Swapping side chains in a nanobody against an acetyltransferase

The target is a GCN5-related N-acetyltransferase from Bacillota: MNFKTYTHLPPEARALREEVFCKEQGFQEEFDAQDLHCRHGLLWNDQGDAVGVCRFFPGSEPGVWILGRIAVSRSVRGQGAGSLLVKGTEAAVKELGGTEIRLHAQVRAQHFYKTLGYEAYGPVEPEEGVPHQWMKKQVG

The starting nanobody, numbered sequentially along its chain: QLQLVESGGGLVQAGGSMRLSCAASRNVSYYARGWHRQAPGKQRELVAKIDRVGPYYADSVKGRFTISRDNTKNTVYLQMNSLKVEDTAVYYCAAYEDIDMPPYWGQGTQVTVSS

The predicted pose of the binder on its target:
């Protein structure tokens, strides 16, 4: 699997986000104006299919980057694809001069991010009925 | 820049009622809105949040507090009934532009409940 980054929203990223967040998870407002100002990550399999997606953009604090819209195709779940996607993004952020990544994780996904060195902070809050908590990691 | 301005705080006797308001400086119709509070020596906590799915309340305020919004005025409200001394705190309003971003905060309004 090969990780690549983009400065505009690729059609494959849009399609995978619709599949996972809209169709599987039921979120209604998946795309927003922030997509125009993000960098986007895609994970490609050996057949040339997009199997993982994320977006990342500078936060309001110096050196802080926000990672969001993290999804992997059902076809590659349980194969370490999520770890490759997040680690690839961490390397890209570090190359761009970032020092910290923050993400607003679904609580059910916290264990996955903890295995990658993220720590939770702040309160648990619902987002359209789904519990979330902010997590952060130093990367530079 | 988005500015949020709280009003309606002050002193009230236990068992009384108070309504907080928070006006936004621009259109926030598609944002989620919320209220948090911070008592002296405590961490800031979510009190109520309203998004497209519905209102959510902390267990400590369920049945006593009601969050509502008026999008024509870009304003969110917190109706606080059956107030207790434990409700004494600085109340902050919040606006949530996107799930991936931290909220915007108001500067807070003091609510003091006397016995």
């Amino acid at each position: 699997m090969n990780f690549k980054t983009y400065t505009h929203l690729p059609p494959e990223a849009r399609a995978l986000r619709e599949e996972v967040f809209c169709k599987e998870q039921g979120f209604q407002e998946e795309f927003d104006a922030q997509d125009l100002h993000c960098r986007h990550g895609l994970l490609w399999n050996d057949q040339g299919d997009a199997v993982g997606v994320c977006r990342f953009f500078p936060g309001s604090e110096p050196g802080v980057w926000i990672l969001g819209r993290i999804a992997v195709s059902r076809s590659v779940r349980g194969q370490g694809a999520g770890s490759l996607l997040v680690k690839g993004t961490e390397a890209a952020v570090k190359e761009l001069g970032g020092t910290e990544i923050r993400l607003h994780a679904q609580v059910r996904a916290q264990h996955f991010y903890k295995t990658l060195g993220y720590e939770a902070y702040g309160p648990v809050e619902p987002e359209e009925g789904v519990p979330h908590q902010w997590m952060k990691k130093q990367v530079g | 820049q988005l500015q949020l301005v709280e009003s309606g705080g002050g002193l009230v006797q236990a068992g009384g009622s108070m309504r907080l308001s928070c006006a936004a400086s621009r259109n926030v119709s598609y944002y989620a809105r919320g209220w948090h509070r911070q008592a002296p020596g405590k961490q800031r906590e979510l009190v109520a949040k309203i998004d497209r799915v519905g209102p959510y309340y902390a267990d400590s305020v369920k049945g006593r507090f009601t969050i509502s919004r008026d999008n024509t005025k870009n304003t969110v409200y917190l109706q606080m009934n059956s107030l207790k001394v434990e409700d004494t705190a600085v109340y902050y309003c919040a606006a949530y532009e996107d799930i991936d971003m931290p909220p915007y905060w108001g500067q807070g309004t003091q609510v003091t409940v006397s016995s």

All structures and binding changes here are computed predictions, unconfirmed by measurement.

Problem. The starting design is our first reference. In the binder's CDR3, Asp98 and Asp100 both form salt bridges with target Arg55 and Arg69. Asp98 also lies near target Asp32, and Asp100 rests against target Gly68. True or false: D98W/D100T would outperform the reference.

Solution. False, it is predicted to underperform badly, with no reliable bound arrangement. Removing both acids facing the arginines is a plausible cause, though the bulk of tryptophan may also matter.

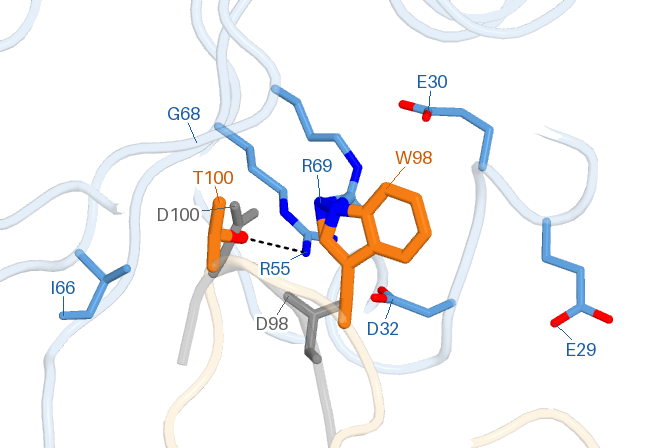
D98W/D100T, with old side chains gray, new ones orange and target residues blue, including Asp32, Arg55, Gly68 and Arg69. Each close-up shows one of several predicted models, with close polar atoms joined by dashes; a bond that most other predictions lack is treated as absent in the text.

Problem. Binder Tyr31, in CDR1, has no lasting contact with the target. Claim: the Y31F variant and the reference bind about equally. True or false?

Solution. False; the variant is predicted to bind better and becomes the reference. Phe31, lacking the hydroxyl, finds no steady partner either, but binder Tyr96 now leans on target Glu125. The benefit may therefore be indirect.

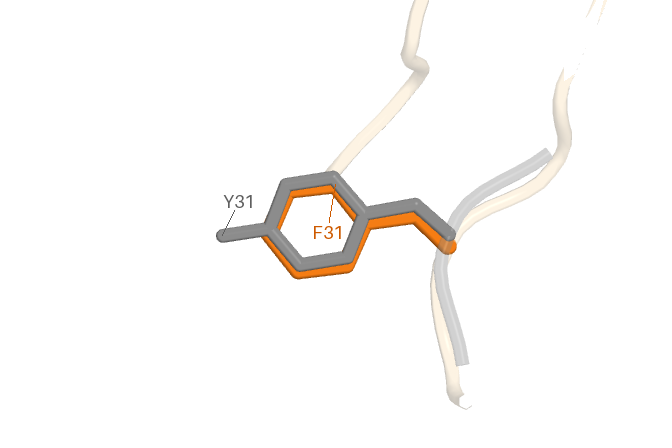
Y31F, with no target residue near enough to draw.

Problem. Binder Arg52, in CDR2, lies against target Glu29. Should we expect R52D to boost binding?

Solution. No, expect a steep decline. The variant has no convincing placement on the target, perhaps because an acid here is repelled by target Glu29 and nearby Glu128. Arg52 stays.

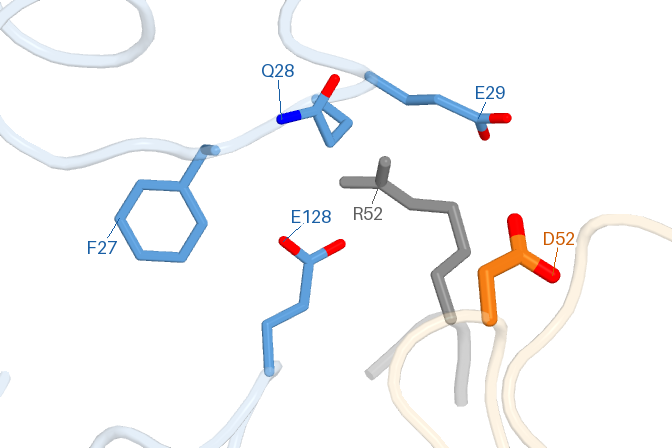
R52D overlaid on the reference pose, with target Phe27, Gln28, Glu29 and Glu128.

Problem. Binder Asp98 pairs with target Arg55 and Arg69 but sits near the like charge of target Asp32. Is the D98L variant a weaker or stronger partner?

Solution. Apparently neither, by prediction, so the reference stands. Leu98 gives up the salt bridges and settles against Asp32, while binder Asp100 loses a contact with target Phe57. Relief from repulsion, along with the new packing, may offset the lost attraction.

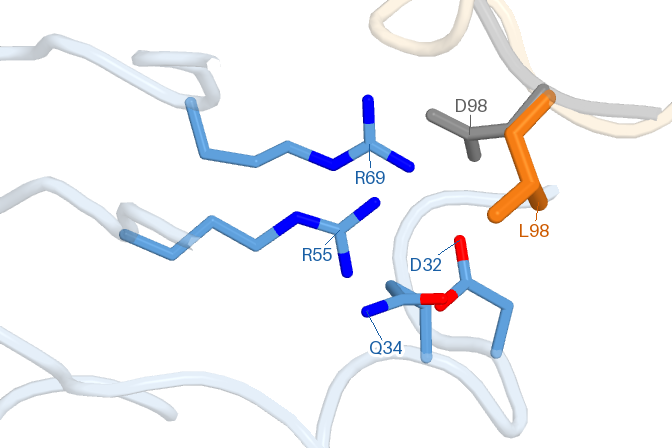
D98L beside target Asp32, Gln34, Arg55 and Arg69.

Problem. This step concerns the same binder Asp98, between the target's two arginines and Asp32. What verdict would you give D98I?

Solution. Unfavourable; predicted binding falls sharply, and no trustworthy complex emerges. Since leucine is tolerated, lost charge alone cannot explain this. Isoleucine branches closer to the backbone, which may strain the loop or crowd its neighbours. We keep Asp98.

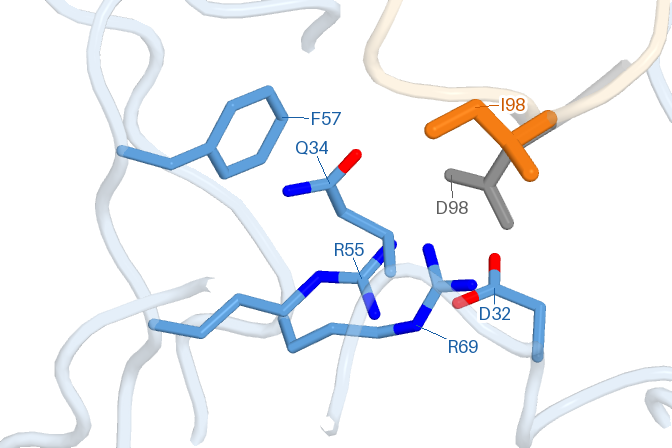
D98I among target Asp32, Gln34, Arg55, Phe57 and Arg69.

Problem. In the binder's CDR2, Val53 touches target Glu128, while Pro55 has no regular partner. True or false: V53I/P55T would outperform the reference.

Solution. False, the two are predicted to tie, and neither swap is kept. Ile53 meets Glu128 just as valine does, and Thr55 makes no steady contact. The extra carbon at position 53 seems to find nothing new to touch.

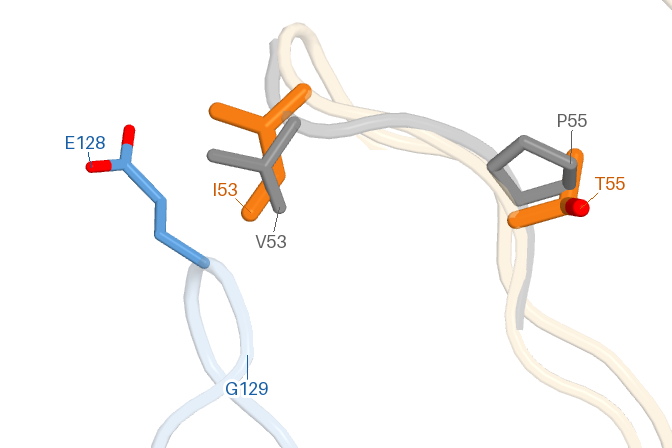
V53I/P55T with target Glu128 and Gly129.

Problem. Binder Ile99, in CDR3, nestles against target Glu127 and His132, and its backbone hydrogen-bonds to target His104. Binder Asp100 bridges to the target's two arginines, touches its Phe57 and Gly68, and hydrogen-bonds to its Arg69 backbone. Claim: I99L/D100E binds about as well as the reference. True or false?

Solution. False; modelled binding is far worse, with no dependable fit, and the pair is dropped. Both swaps preserve chemical character, so shape and reach probably matter here, although we cannot tell which swap does the harm.

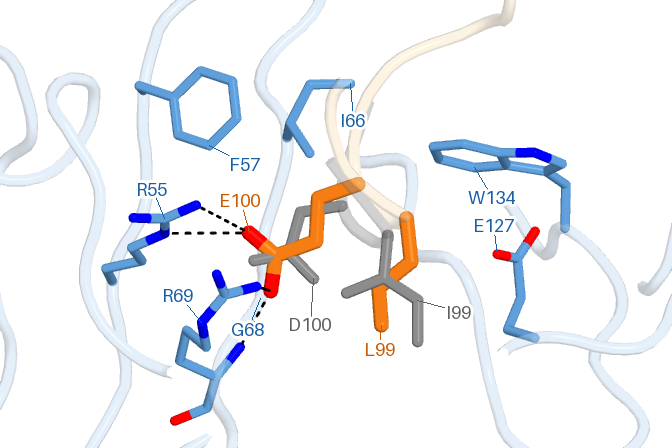
I99L/D100E amid target residues including Arg55, Phe57, Arg69 and Glu127.

Problem. Neither Val28 nor Ser29, in the binder's CDR1, touches the target consistently. Should we expect V28S/S29R to boost binding?

Solution. Yes, a boost is predicted, and this variant becomes the reference. Ser28 and Arg29 form no steady contacts either, so the contacts leave the gain unexplained. Added positive charge might suit this largely acidic site, but the swaps are not tested separately.

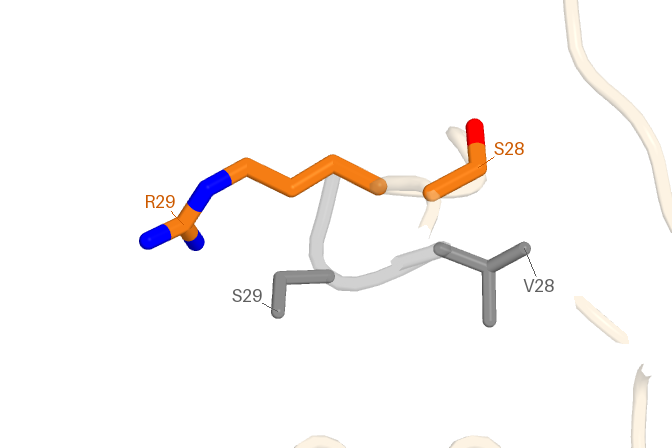
V28S/S29R, with no target residue within drawing range.

Problem. Binder Asp51, in CDR2, lies against target Glu128 and hydrogen-bonds to its backbone. Binder Pro102, in CDR3, rests on target Trp134. Is the D51R/P102K variant a weaker or stronger partner?

Solution. Much weaker, the prediction suggests, and its position on the target is uncertain. Long, positive side chains may disrupt the backbone hydrogen bond, the fit of proline against the aromatic ring, or both. The reference is unchanged.

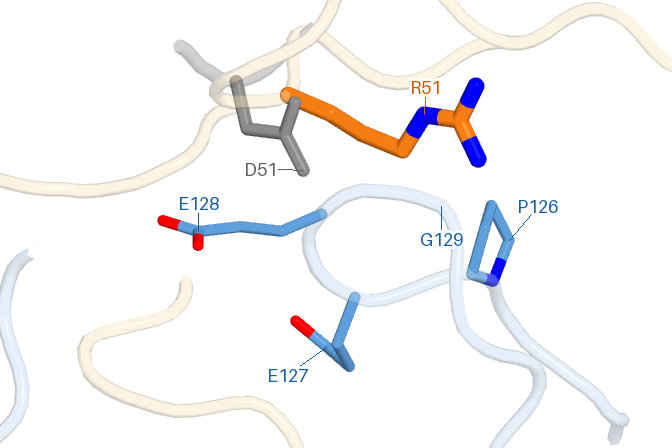
D51R overlaid on the reference pose, with target Pro126, Glu127, Glu128 and Gly129.

Problem. Binder Asp51 and Val53 both meet target Glu128, with Asp51 supplying that backbone hydrogen bond. What verdict would you give D51G/V53I?

Solution. Unfavourable; computed binding drops a long way, leaving no clear bound structure, and both swaps are discarded. Ile53 is tolerated alongside Thr55, so suspicion falls on glycine, which removes the hydrogen-bonding side chain and may loosen the loop.

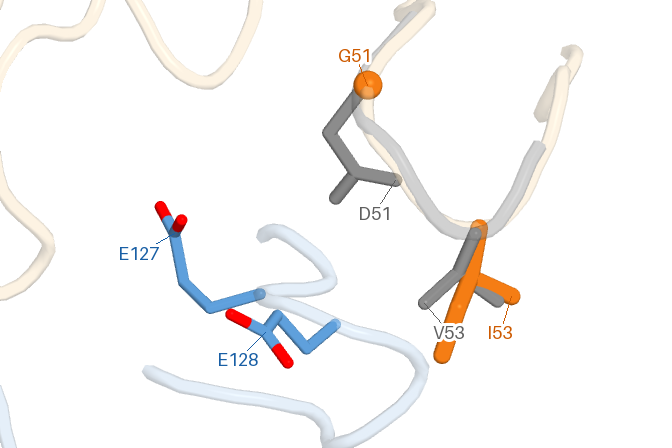
D51G/V53I next to target Glu127 and Glu128.

Problem. Binder Tyr56, in CDR2, lies on target Pro126, while binder Asp100 engages target Arg55, Arg69 and Gly68. True or false: Y56Q/D100S would outperform the reference.

Solution. False, it is predicted to fall far short, and cannot be placed with confidence. Glutamine offers the proline no aromatic face, and serine offers the arginines no charge. Either loss could be responsible, and the reference holds.

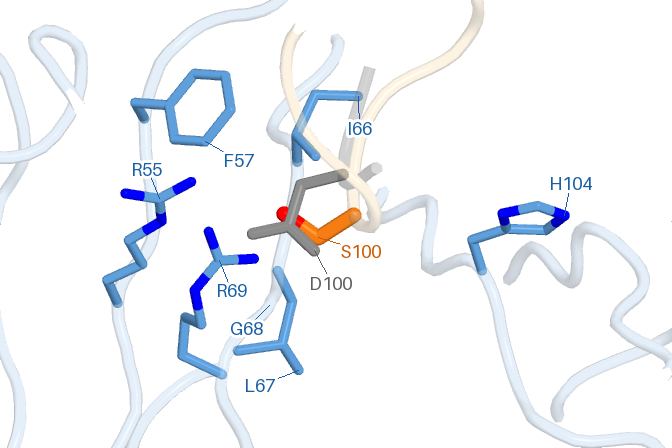
D100S with target residues including Arg55, Phe57, Gly68 and Arg69.

Problem. In the current reference, binder Arg52 lies along target Glu128 and forms a salt bridge with it. Binder Ile99 still meets target His104, Glu127 and His132. Claim: R52G/I99F and the reference bind about equally. True or false?

Solution. False; the variant is predicted to bind far worse and is set aside. With no credible complex to inspect, we can only infer that losing the salt bridge hurts, that a ring fits poorly in isoleucine's place, or both.

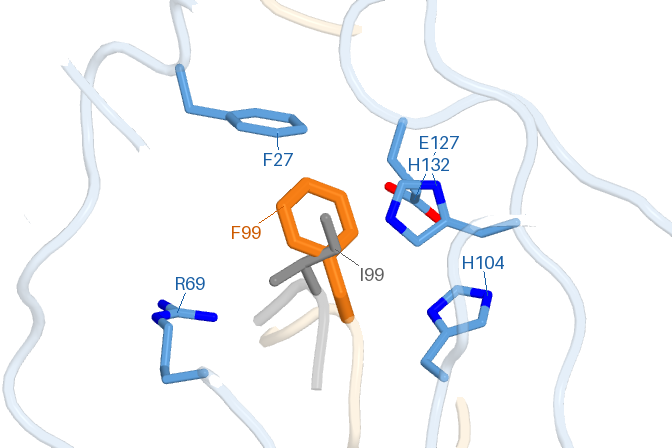
I99F overlaid on the reference pose, with target Phe27, Arg69, His104, Glu127 and His132.

Problem. Binder Ser28 has no stable target contact. Binder Tyr96, in CDR3, presses against target Glu125 and hydrogen-bonds to it. Should we expect S28V/Y96M to boost binding?

Solution. Yes, a large boost is predicted, giving us a new reference. The restored Val28 has no steady partner, while Met96 lies against target Glu127. Elsewhere, binder framework residue His36 gains a hydrogen bond to Glu125, and binder Arg29 gains packing and a salt bridge with target Glu29. Slimmer, flexible methionine may let the surfaces settle together differently, but the credit belongs to the pair.

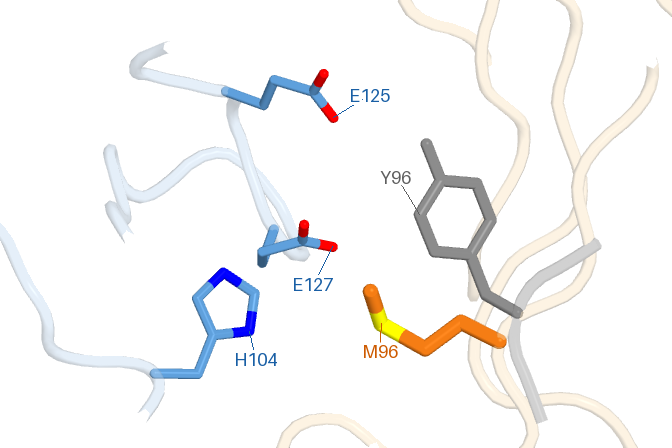
Y96M near target His104, Glu125 and Glu127.

Problem. Binder Val53 still touches target Glu128. Is the V53T variant a weaker or stronger partner?

Solution. Apparently neither; predicted binding is about level, and valine stays. Thr53 keeps the Glu128 contact, probably because its shape resembles valine's, and its hydroxyl adds no hydrogen bond to the target.

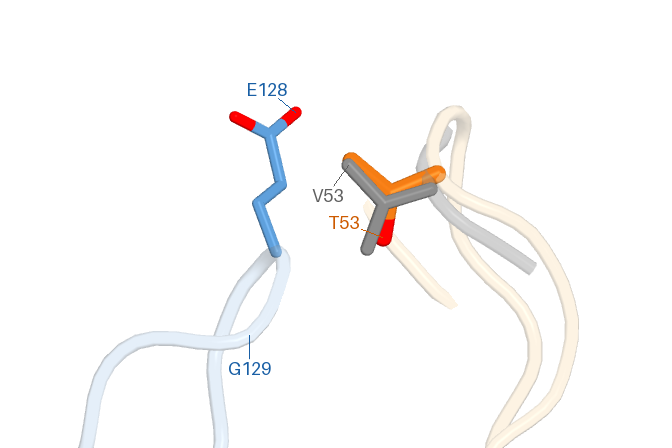
V53T beside target Glu128 and Gly129.

Problem. Binder Asp51 retains its hold on target Glu128 but now sits near the like charge of target Glu127. Binder Ile99 contacts target His104, Glu127 and His132. What verdict would you give D51S/I99L?

Solution. Unfavourable; predicted binding falls steeply, without a well-defined complex, so neither swap is carried forward. Any relief from repulsion seems outweighed by serine's shorter reach, leucine's different branching, or both.

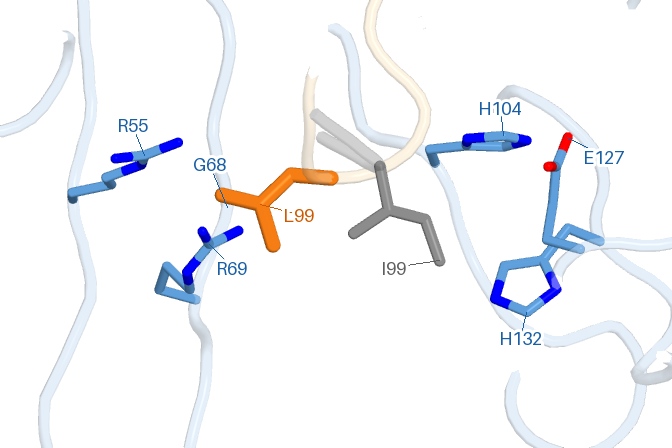
I99L overlaid on the reference pose, with target residues including His104, Glu127 and His132.

The best design overall carries S29R/Y31F/Y96M. It has a confidently modelled interface and is predicted to bind far better than the start: QLQLVESGGGLVQAGGSMRLSCAASRNVRYFARGWHRQAPGKQRELVAKIDRVGPYYADSVKGRFTISRDNTKNTVYLQMNSLKVEDTAVYYCAAMEDIDMPPYWGQGTQVTVSS

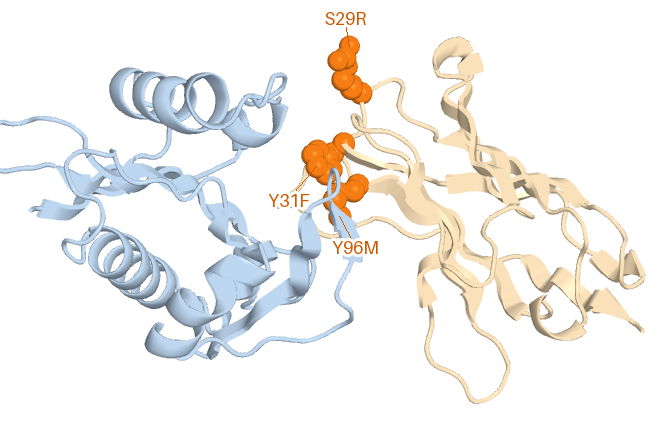
The whole final complex, with the target pale blue, the binder pale orange and side chains that differ from the start as orange spheres.

What, then, does this target want? Along its acidic stretch from Glu125 to Glu128, the predictions favour a binder with Lys49 and Arg52 for salt bridges, His36 and Asp51 for hydrogen bonds, and Phe31, Val53, Tyr56, Met96 and Ile99 for packing. Binder Arg29 adds a partner for target Glu29. The target's Arg55 and Arg69 are met by binder Asp98 and Asp100, while its Phe57 and Trp134 are covered by nonpolar Met101 and Pro102. Positions 36, 49 and 101 are never varied, so their roles rest on modelled contacts alone.

The predictions allow some freedom at binder position 53, where isoleucine or threonine can serve, and at 98, which accepts leucine but not isoleucine. They disfavour an acid at 52. Every variant that alters Asp51, Ile99 or Asp100 is also predicted to bind far worse, even with conservative swaps. Those swaps always come in pairs, so individual blame is uncertain, but the favoured course is to keep short acids at 51 and 100 and isoleucine at 99.